The target is a host attachment protein, or possibly one domain of it, from an unclassified Candidatus Peregrinibacteria.

Target sequence: MHTFTGIWIDHEKAFVIKSNKVAEMTIEKLTSEVEPHHKGGHDDGEHQTIVNQNRHDERRHNQMKAFSREVMARLQDTDEIVIFGPGTAKHEFKNVLEENKALAGKIKGLESADDCTEAELKEFMKNYFHLPQD

The binder is an antibody Fv, and its starting sequence is: VH: QVQLQQPGADLVRPGVSVKLSCKASGYDYEYDYANWVKQRPGQGLEWIGMILTDTGEPRLSQKFKDKATLTVDKSSSTAYMQLSSPTSEDSAVYYCARTPSEGTTRTYWGQGTLVTVSA VL: DIVLTQSPASLTVSLGQRATISCRASKSLQLLSVNFLEWYQQKPGQPPKLLIYRASRLASGIPARFSGSGSRTDFTLTINPVEADDVATYYCQQPLRQPYTFGGGTKLEIK

Modelled complex:
């Protein structure tokens, strides 16, 4: 059975939207452990701030890769993938998927999208993949 | 090579129902939509409806609810549209267009069937 | 129903010039950041041929001199430069809300 998966993703969360043309569309929410910007450091001194930023940035990068792999684990049974979201996380996620040869060819789109409701995600998927509207 | 085969023409007497066919070849049609589009001579395009080839579930424009019946034969990859009680208003070219579900522009069009409802 | 209004109804241009065709929708065609509007070319005796999907995406095998732009309710097809092979009628079409609807068409001629 041909299956479609949409991934709405930012640095805090992802929605995994799965469908085929027969069964009801499902949504799973995944929450990231990626730390917010500016974790730690105070503006006490230039040296201290720079060192804390470098360690924070490296940790955030590794956390996003780990989050991306967690989301990617939900894609093993899909035939077509659309990735969307408001910022740079969708590009970072796409890069991680492209390291997996089995998934790279299944990426059918990369779209900008602001925060949205689960109802809006379902409506988008239906129109993007021409799924049943009722 | 994906191909949608439609008969080129069909001459129809008023009131005698006609069944138009659209046979697909060149890809797996189990999971696509078969759309039907009407075009009267010298005029624009009008969507009649569509049918999901997997389930046979039709969706019709309200305008055509009592005029057209959409069916599919999954084993032959053929979609059908039956026009009931044809009048001169039904004289047109009828296109089928097949849209596989995917995130790309995979809409394929048949060459159309010219239906002429004789006086 | 979503009404698509095309302008002009006919357009005559010289070879090598720019042709611009407008399509206005009675309701927004945008979901999230994607606009669900398509442009078709139709020559006499032929089925419609897809040029542009999702308002601005070029369909496979279509030359880059065709482009689409616009959002929400206002959309434009641009042909630049116009070539002799472009003599046709052009339709916009929305695949977002059933019943799916087409614009009234724009006939392009070369002088």
């Amino acid at each position: 059975m041909h299956t479609f998966t949409g991934i709405w993703i930012d640095h805090e969360k992802a929605f995994v939207i799965k469908s085929n043309k027969v069964a009801e569309m499902t949504i799973e929410k995944l929450t990231s452990e990626v730390e917010p910007h500016h974790k730690g450091g105070h503006d006490d001194g230039e040296h201290q701030t720079i060192v804390n930023q470098n360690r924070h940035d490296e940790r955030r990068h590794n956390q996003m890769k780990a989050f991306s792999r967690e989301v990617m684990a939900r894609l093993q049974d899909t035939d077509e993938i659309v990735i969307f979201g408001p910022g740079t996380a969708k590009h970072e996620f796409k890069n991680v998927l492209e390291e997996n040869k089995a998934l790279a060819g299944k990426i059918k789109g990369l779209e900008s999208a602001d925060d949205c409701t689960e109802a809006e995600l379902k409506e988008f998927m239906k129109n993007y993949f021409h799924l049943p509207q009722d | 090579q994906v191909q949608l085969q439609q008969p080129g023409a069909d001459l129809v007497r008023p009131g005698v129902s006609v069944k138009l066919s659209c046979k697909a070849s060149g890809y797996d049609y189990e999971y696509d939509y078969a759309n039907w589009v009407k075009q009267r001579p010298g005029q624009g395009l009008e969507w009649i409806g569509m049918i999901l080839t997997d389930t046979g579930e039709p969706r019709l424009s309200q305008k055509f609810k009592d005029k057209a019946t959409l069916t599919v034969d999954k084993s032959s990859s053929t979609a059908y549209m039956q026009l009931s009680s044809p009048t001169s208003e039904d004289s047109a070219v009828y296109y089928c267009a097949r849209t596989p579900s995917e995130g790309t522009t995979r809409t394929y069009w048949g060459q159309g069937t010219l239906v002429t409802v004789s006086a | 129903d979503i009404v698509l209004t095309q302008s002009p109804a006919s357009l005559t241009v010289s070879l090598g010039q720019r042709a611009t065709i407008s399509c206005r929708a009675s309701k927004s065609l945008q979901l999230l950041s994607v606009n669900f509007l398509e442009w078709y070319q139709q020559k006499p005796g032929q089925p419609p041929k897809l040029l542009i999907y999702r308002a601005s995406r070029l369909a496979s095998g279509i030359p880059a001199r065709f482009s689409g732009s616009g959002s929400r309710t206002d959309f434009t097809l641009t042909i630049n430069p116009v070539e002799a092979d472009d003599v046709a009628t052009y339709y916009c079409q929305q695949p977002l809300r059933q019943p799916y609807t087409f614009g009234g068409g724009t006939k392009l001629e070369i002088k």

The site includes a helix bearing Glu123, Phe124, Asn127 and Tyr128, strand residues such as Phe4, Phe84 and Glu111, and loop residues such as Lys21 and His130. Numbering runs sequentially along each chain rather than following an antibody scheme, and residues with no heavy-chain or light-chain label are the target's. Every structure and change in binding described here is a prediction, not a measurement.

Each mutant is compared with the working design, the best so far, which is initially the starting sequence.

## Mutant 1

Problem: What do light-chain Arg54Tyr (CDR-L2) and Arg97Ile (CDR-L3) do?

Solution: They are predicted to impair binding. Light-chain Tyr54 still rests against Tyr128 but lacks the arginine's hydrogen bonds to it, and light-chain Ile97 gives up the salt bridge to Glu123. Either loss could be responsible.

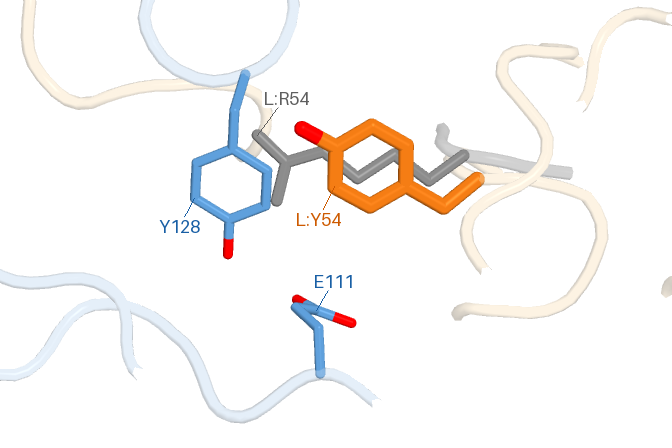
Light-chain Arg54Tyr is shown near Glu111 and Tyr128, with the old side chain gray, the new one orange and target residues blue. Only one of the repeated predictions is pictured each time, with dashes for its possible hydrogen bonds; a bond that most other predictions lack is treated as absent in the text.

## Mutant 2

Problem: How does CDR-H1 respond to heavy-chain Tyr31Asp and Tyr33Pro?

Solution: The mutant is expected to be a weaker binder. Heavy-chain Tyr31 lay against Met1 and Lys21, whereas aspartate only grazes Lys21. Proline loses the packing and backbone hydrogen bond that heavy-chain Tyr33 made with His130. A new salt bridge from heavy-chain Asp32 to Lys21 apparently cannot compensate.

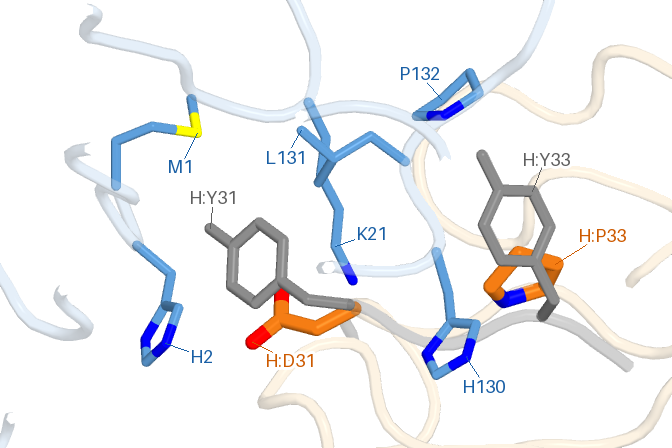
Heavy-chain Tyr31Asp and Tyr33Pro are shown with Met1, Lys21 and His130.

## Mutant 3

Problem: What follows from heavy-chain Glu102Ile (CDR-H3) with light-chain Leu96Asn (CDR-L3)?

Solution: The pair is predicted to be tolerated, with no clear change. Isoleucine removes a negative charge near Glu80, and asparagine trades packing on Asn127 for backbone hydrogen bonds with Asn127 and Gln133. Light-chain Arg54 loses a hydrogen bond to Tyr128, so gains and losses may cancel. The working design stays.

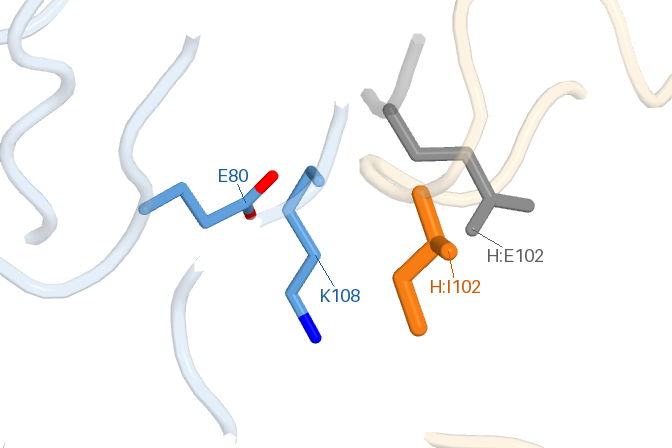
Heavy-chain Glu102Ile is shown near Glu80 and Lys108, with the old binder laid onto the new pose.

## Mutant 4

Problem: How do light-chain Val34Thr (CDR-L1) and Arg57Phe (CDR-L2) fare?

Solution: The calculation strongly disfavors them and finds no reliable binding arrangement. Light-chain Val34 sat against Glu111 and Phe124, while light-chain Arg57 formed a salt bridge with Glu111. Adding a hydroxyl to the first contact and removing the charge from the second could both hurt.

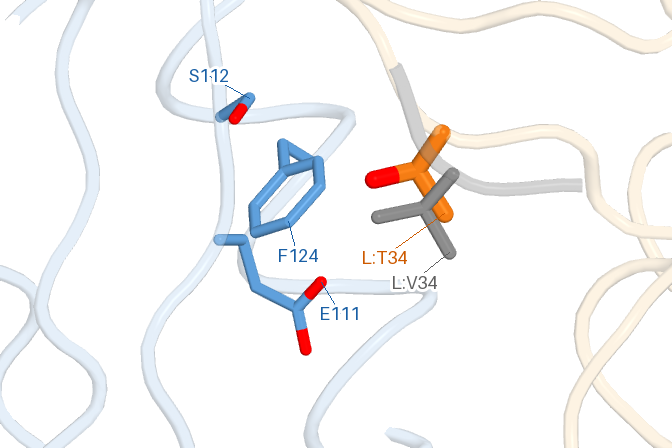
Light-chain Val34Thr is shown with Glu111, Ser112 and Phe124.

## Mutant 5

Problem: What happens with heavy-chain Ser101Glu and Gly103Ile, both in CDR-H3?

Solution: Binding is predicted to be impaired. Glutamate keeps the serine's contacts with Phe4 and Lys21 and adds His2, isoleucine only brushes Glu80, and heavy-chain Thr104 gains a hydrogen bond to Glu80. These contacts do not explain the decline.

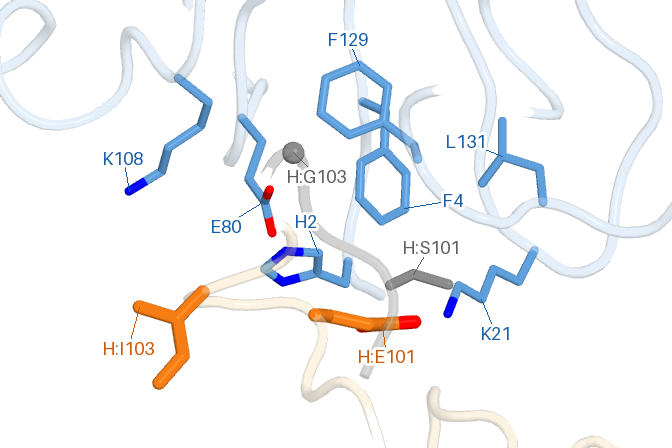
Heavy-chain Ser101Glu and Gly103Ile are shown with His2, Phe4, Lys21 and Glu80.

## Mutant 6

Problem: What is the effect of heavy-chain Asp32Tyr (CDR-H1) with light-chain Leu31Tyr (CDR-L1)?

Solution: A much weaker binder is expected, and its placement is uncertain. Heavy-chain Asp32 had little contact with Lys21, but light-chain Leu31 fitted against Glu123, Phe124 and Asn127. A tyrosine ring may be too bulky beside this helix, although neither substitution is tested alone.

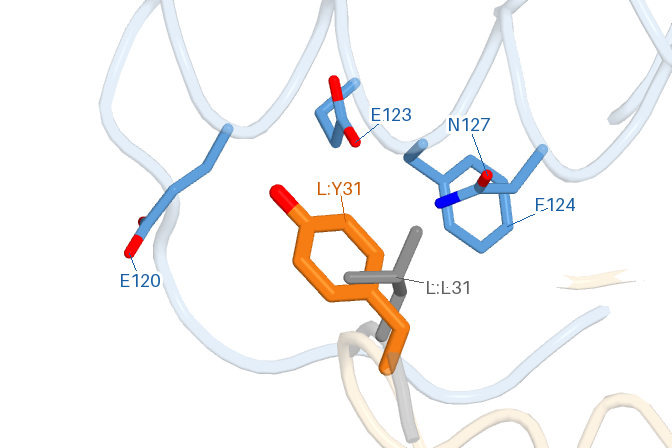
Light-chain Leu31Tyr is shown with Glu123, Phe124 and Asn127.

## Mutant 7

Problem: Where do heavy-chain Tyr33Glu (CDR-H1) and Gly103Ser (CDR-H3) lead?

Solution: The calculation disfavors them. Glutamate hardly reaches His130, losing the tyrosine's packing and hydrogen bond, and serine finds no lasting partner. Heavy-chain Leu52 also shifts from Lys21 to Pro132. The lost ring may matter, but so may replacing a flexible glycine.

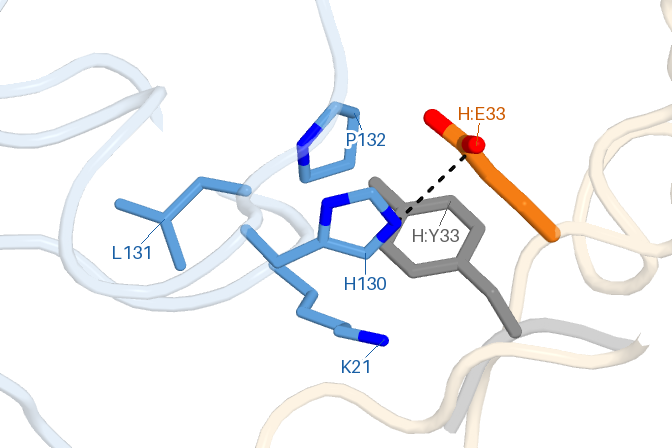
Heavy-chain Tyr33Glu is shown with Lys21, His130 and Pro132.

## Mutant 8

Problem: What if heavy-chain Ser101Glu is paired with light-chain Phe36Trp (CDR-L1)?

Solution: This is predicted to be very damaging, and no dependable model of the complex emerges. Light-chain Phe36 nestled against Phe124, Asn127 and Tyr128, where tryptophan might not fit. The glutamate also appeared in disfavored mutant 5, so it may share the blame.

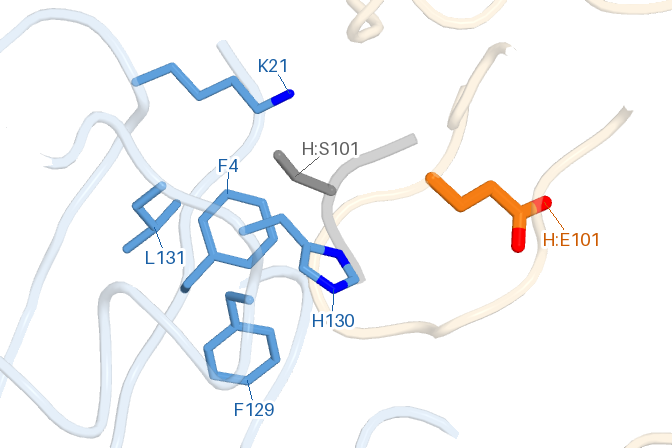
Heavy-chain Ser101Glu is shown near Phe4 and Lys21, with the mutant laid onto the earlier pose.

## Mutant 9

Problem: And if heavy-chain Ser101Glu accompanies light-chain Ser33Gly (CDR-L1)?

Solution: Binding is predicted to be severely impaired, with no trustworthy placement. Light-chain Ser33 touched Ser112 and hydrogen-bonded to its backbone. Glycine lacks that hydroxyl and may loosen the loop, though the glutamate again clouds the cause.

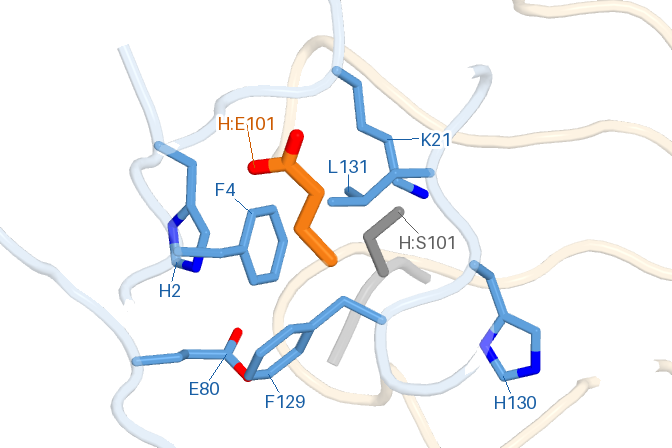
Heavy-chain Ser101Glu is shown with His2, Phe4, Lys21 and Glu80.

## Mutant 10

Problem: What comes of heavy-chain Leu52Met (CDR-H2) with light-chain Leu31Asp (CDR-L1)?

Solution: The mutant is expected to be a much stronger binder, and it becomes the working design. Methionine keeps the leucine's contact with Lys21 and also reaches Pro132. Aspartate stays against Phe124, leaves Glu123 and hydrogen-bonds to Asn127, whose amide suits a polar partner.

Heavy-chain Asp54 gains a salt bridge to Lys21, and heavy-chain Tyr33 a hydrogen bond to the Phe129 backbone. Heavy-chain Glu102 no longer lies close to Glu80. These changes seem to outweigh a lost backbone hydrogen bond from heavy-chain Tyr31 to Lys21 and lost packing of heavy-chain Thr99 on His130, but the credit cannot be divided between the substitutions.

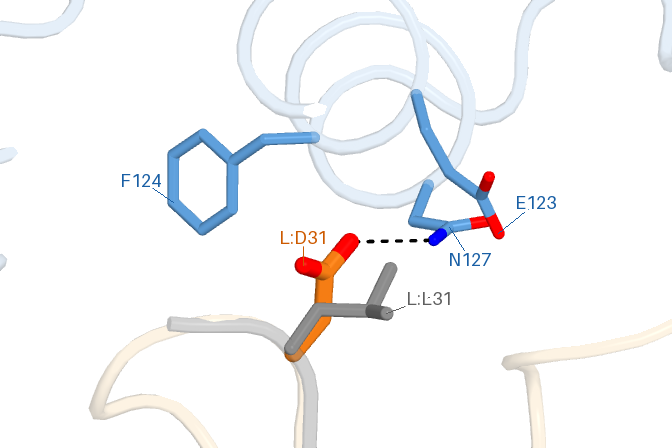
Light-chain Leu31Asp is shown with Glu123, Phe124 and Asn127.

## Mutant 11

Problem: How do heavy-chain Asp54Glu (CDR-H2) and Thr99Ile (CDR-H3) compare?

Solution: They are strongly disfavored by the calculation, which cannot place the antibody with confidence. Glutamate preserves the charge of heavy-chain Asp54, but its extra length may misalign the salt bridge to Lys21. Heavy-chain Thr99 had no stable target contact, so any harm from isoleucine might arise within the loop.

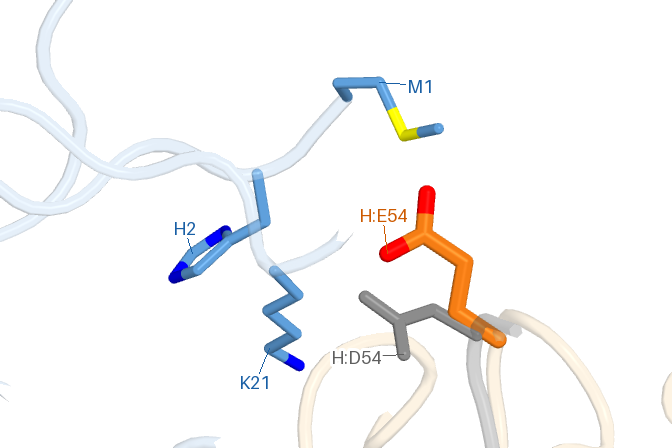
Heavy-chain Asp54Glu is shown near Met1, His2 and Lys21, with the mutant laid onto the earlier pose.

## Mutant 12

Problem: What do heavy-chain Thr104Leu (CDR-H3) and light-chain Ser33Glu (CDR-L1) bring?

Solution: A far weaker binder is expected, with an unresolved binding mode. Heavy-chain Thr104 only skimmed His130. Light-chain Ser33 bonded directly to the Ser112 backbone, and a long, charged glutamate is unlikely to reproduce that close fit.

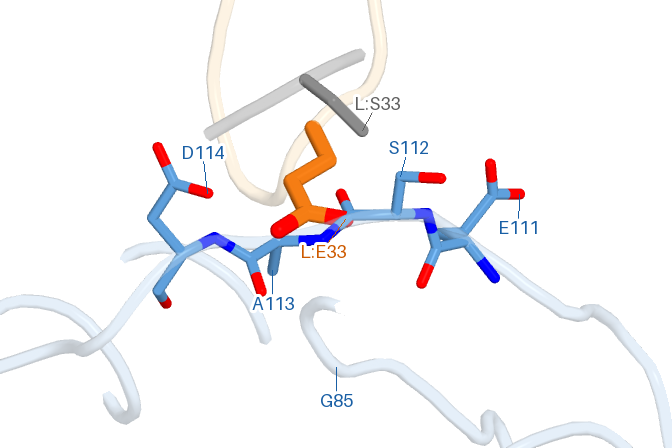
Light-chain Ser33Glu is shown near Glu111, Ser112 and Asp114, with the mutant laid onto the earlier pose.

## Mutant 13

Problem: What results from heavy-chain Met52Asp (CDR-H2) with light-chain Pro95Thr (CDR-L3)?

Solution: The pair is predicted to improve binding and is carried into the working design. Aspartate exchanges methionine's packing on Lys21 and Pro132 for a salt bridge with Lys21. Threonine makes a backbone hydrogen bond with His130, which proline scarcely touched. Together these plausibly outweigh the repulsion as heavy-chain Glu30 and Glu102 approach Asp79 and Glu80, respectively.

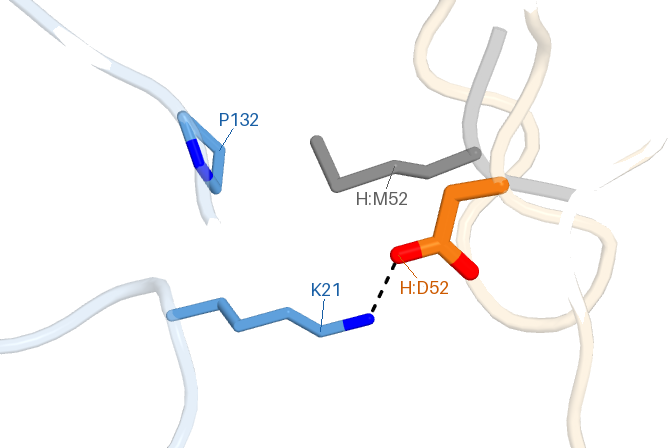
Heavy-chain Met52Asp is shown with Lys21 and Pro132.

## Mutant 14

Problem: How does CDR-L1 take light-chain Val34Gln and Phe36Lys?

Solution: They are predicted to be highly damaging. Glutamine retains valine's packing on Glu111 and Phe124 and adds a hydrogen bond to Glu111. Lysine bonds to the Asn127 backbone but loses phenylalanine's packing on Asn127 and Tyr128. The new bonds may not repay the cost of stripping water from polar groups beside an aromatic surface.

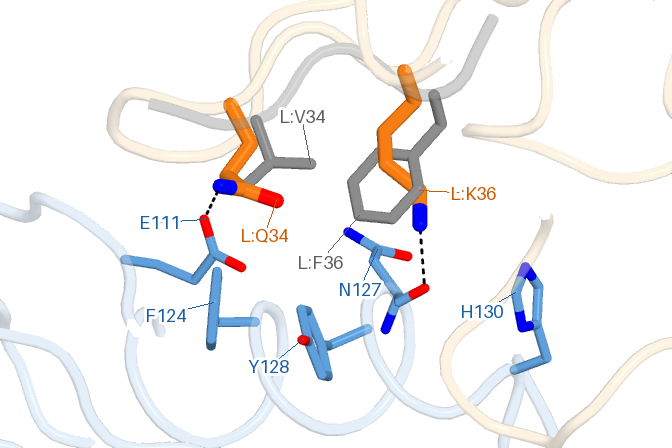
Light-chain Val34Gln and Phe36Lys are shown with Glu111, Phe124, Asn127 and Tyr128.

## Mutant 15

Problem: What about heavy-chain Thr55Ser (CDR-H2) with light-chain Leu32Asp (CDR-L1)?

Solution: The calculation heavily disfavors this mutant, and the antibody docks differently. Light-chain Leu32 filled a hydrophobic patch formed by Phe84, Ala113, Cys116 and Phe124, whereas aspartate holds no steady contact. Heavy-chain position 55 merely trades a glancing contact with Lys21 for one with His38, making the lost leucine the likelier cause.

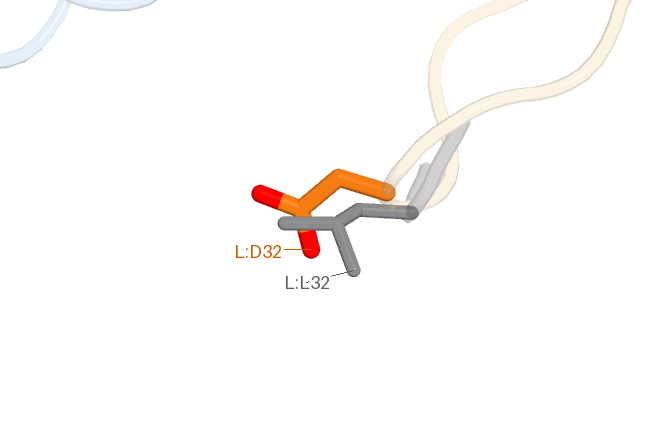
Light-chain Leu32Asp is shown with the old binder laid onto the new pose and no target residue near enough to draw.

## Mutant 16

Problem: What happens with heavy-chain Asp52Asn (CDR-H2) and light-chain Ser33Thr (CDR-L1)?

Solution: Binding is predicted to suffer greatly, and the modelled complex is unreliable. Asparagine cannot keep the salt bridge to Lys21, while threonine's extra methyl may crowd Ser112. Uncharged leucine and methionine both allowed a defined complex at heavy-chain position 52, which casts some suspicion on the threonine.

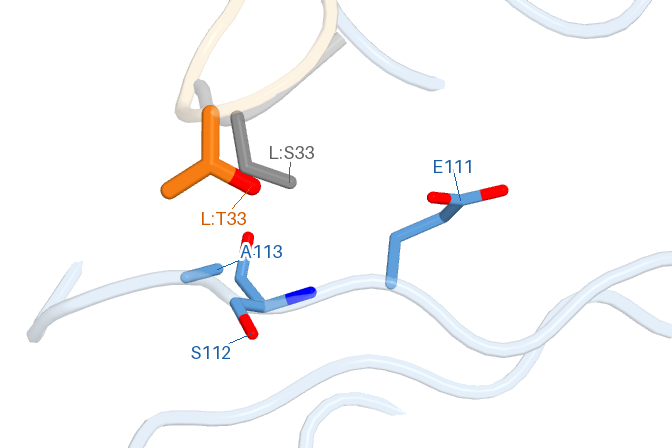
Light-chain Ser33Thr is shown near Glu111, Ser112 and Ala113, with the mutant laid onto the earlier pose.

## Mutant 17

Problem: How do heavy-chain Tyr33Ala (CDR-H1) and light-chain Phe36Gly (CDR-L1) fare?

Solution: They are predicted to be tolerated, leaving the working design in place. Alanine loses the tyrosine's contacts with Phe129 and His130, and glycine loses the phenylalanine's with Asn127 and Tyr128. Compensation may come from heavy-chain Asp54 bonding to the His2 backbone, and from heavy-chain Glu102 packing on Phe4 and swapping its repulsion with Glu80 for a backbone hydrogen bond. Missing rings alone therefore may not explain the earlier declines at these positions.

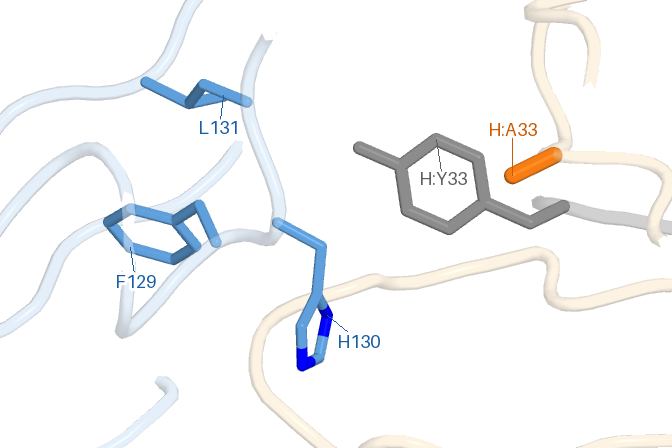
Heavy-chain Tyr33Ala is shown with Phe129, His130 and Leu131.

## What the target wants

The best design is mutant 13, which differs from the start by heavy-chain Leu52Asp and light-chain Leu31Asp and Pro95Thr. It is expected to be a much stronger binder than the start, and its interface is modelled with confidence.

Final sequence: VH: QVQLQQPGADLVRPGVSVKLSCKASGYDYEYDYANWVKQRPGQGLEWIGMIDTDTGEPRLSQKFKDKATLTVDKSSSTAYMQLSSPTSEDSAVYYCARTPSEGTTRTYWGQGTLVTVSA VL: DIVLTQSPASLTVSLGQRATISCRASKSLQDLSVNFLEWYQQKPGQPPKLLIYRASRLASGIPARFSGSGSRTDFTLTINPVEADDVATYYCQQTLRQPYTFGGGTKLEIK

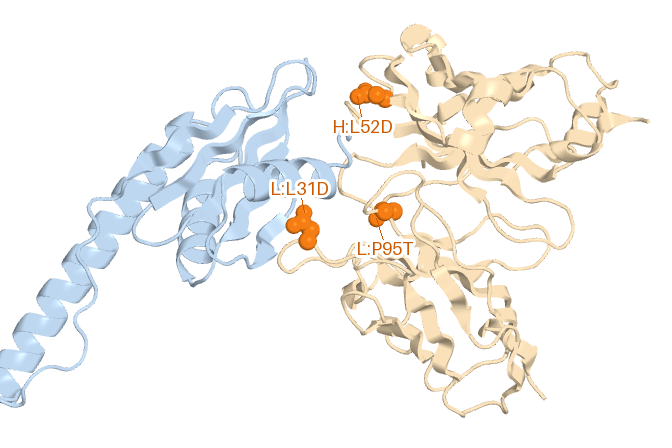
The final complex is shown with the target pale blue, the binder pale orange and the substituted side chains as orange spheres.

The predictions favor a closely fitted CDR-L1. They point to hydrophobic light-chain Leu32 in the patch around Phe84 and Phe124, small light-chain Ser33 bonding to the Ser112 backbone, and compact light-chain Val34 against Phe124. At light-chain position 31, they favor the design with a short polar side chain that bonds to Asn127.

Around this core they favor complementary charges, with heavy-chain Asp52 facing Lys21 and light-chain Arg57 and Arg97 facing Glu111 and Glu123. Light-chain Thr95 adds a backbone hydrogen bond with His130. The rings at heavy-chain position 33 and light-chain position 36 make contacts but appear dispensable together in this design.

The predictions argue against a charge at light-chain position 32, any tested replacement of light-chain Ser33 or Val34, larger rings at light-chain positions 31 and 36, and glutamate at heavy-chain position 101. Because every substitution came with a partner, these preferences for single positions remain inferences.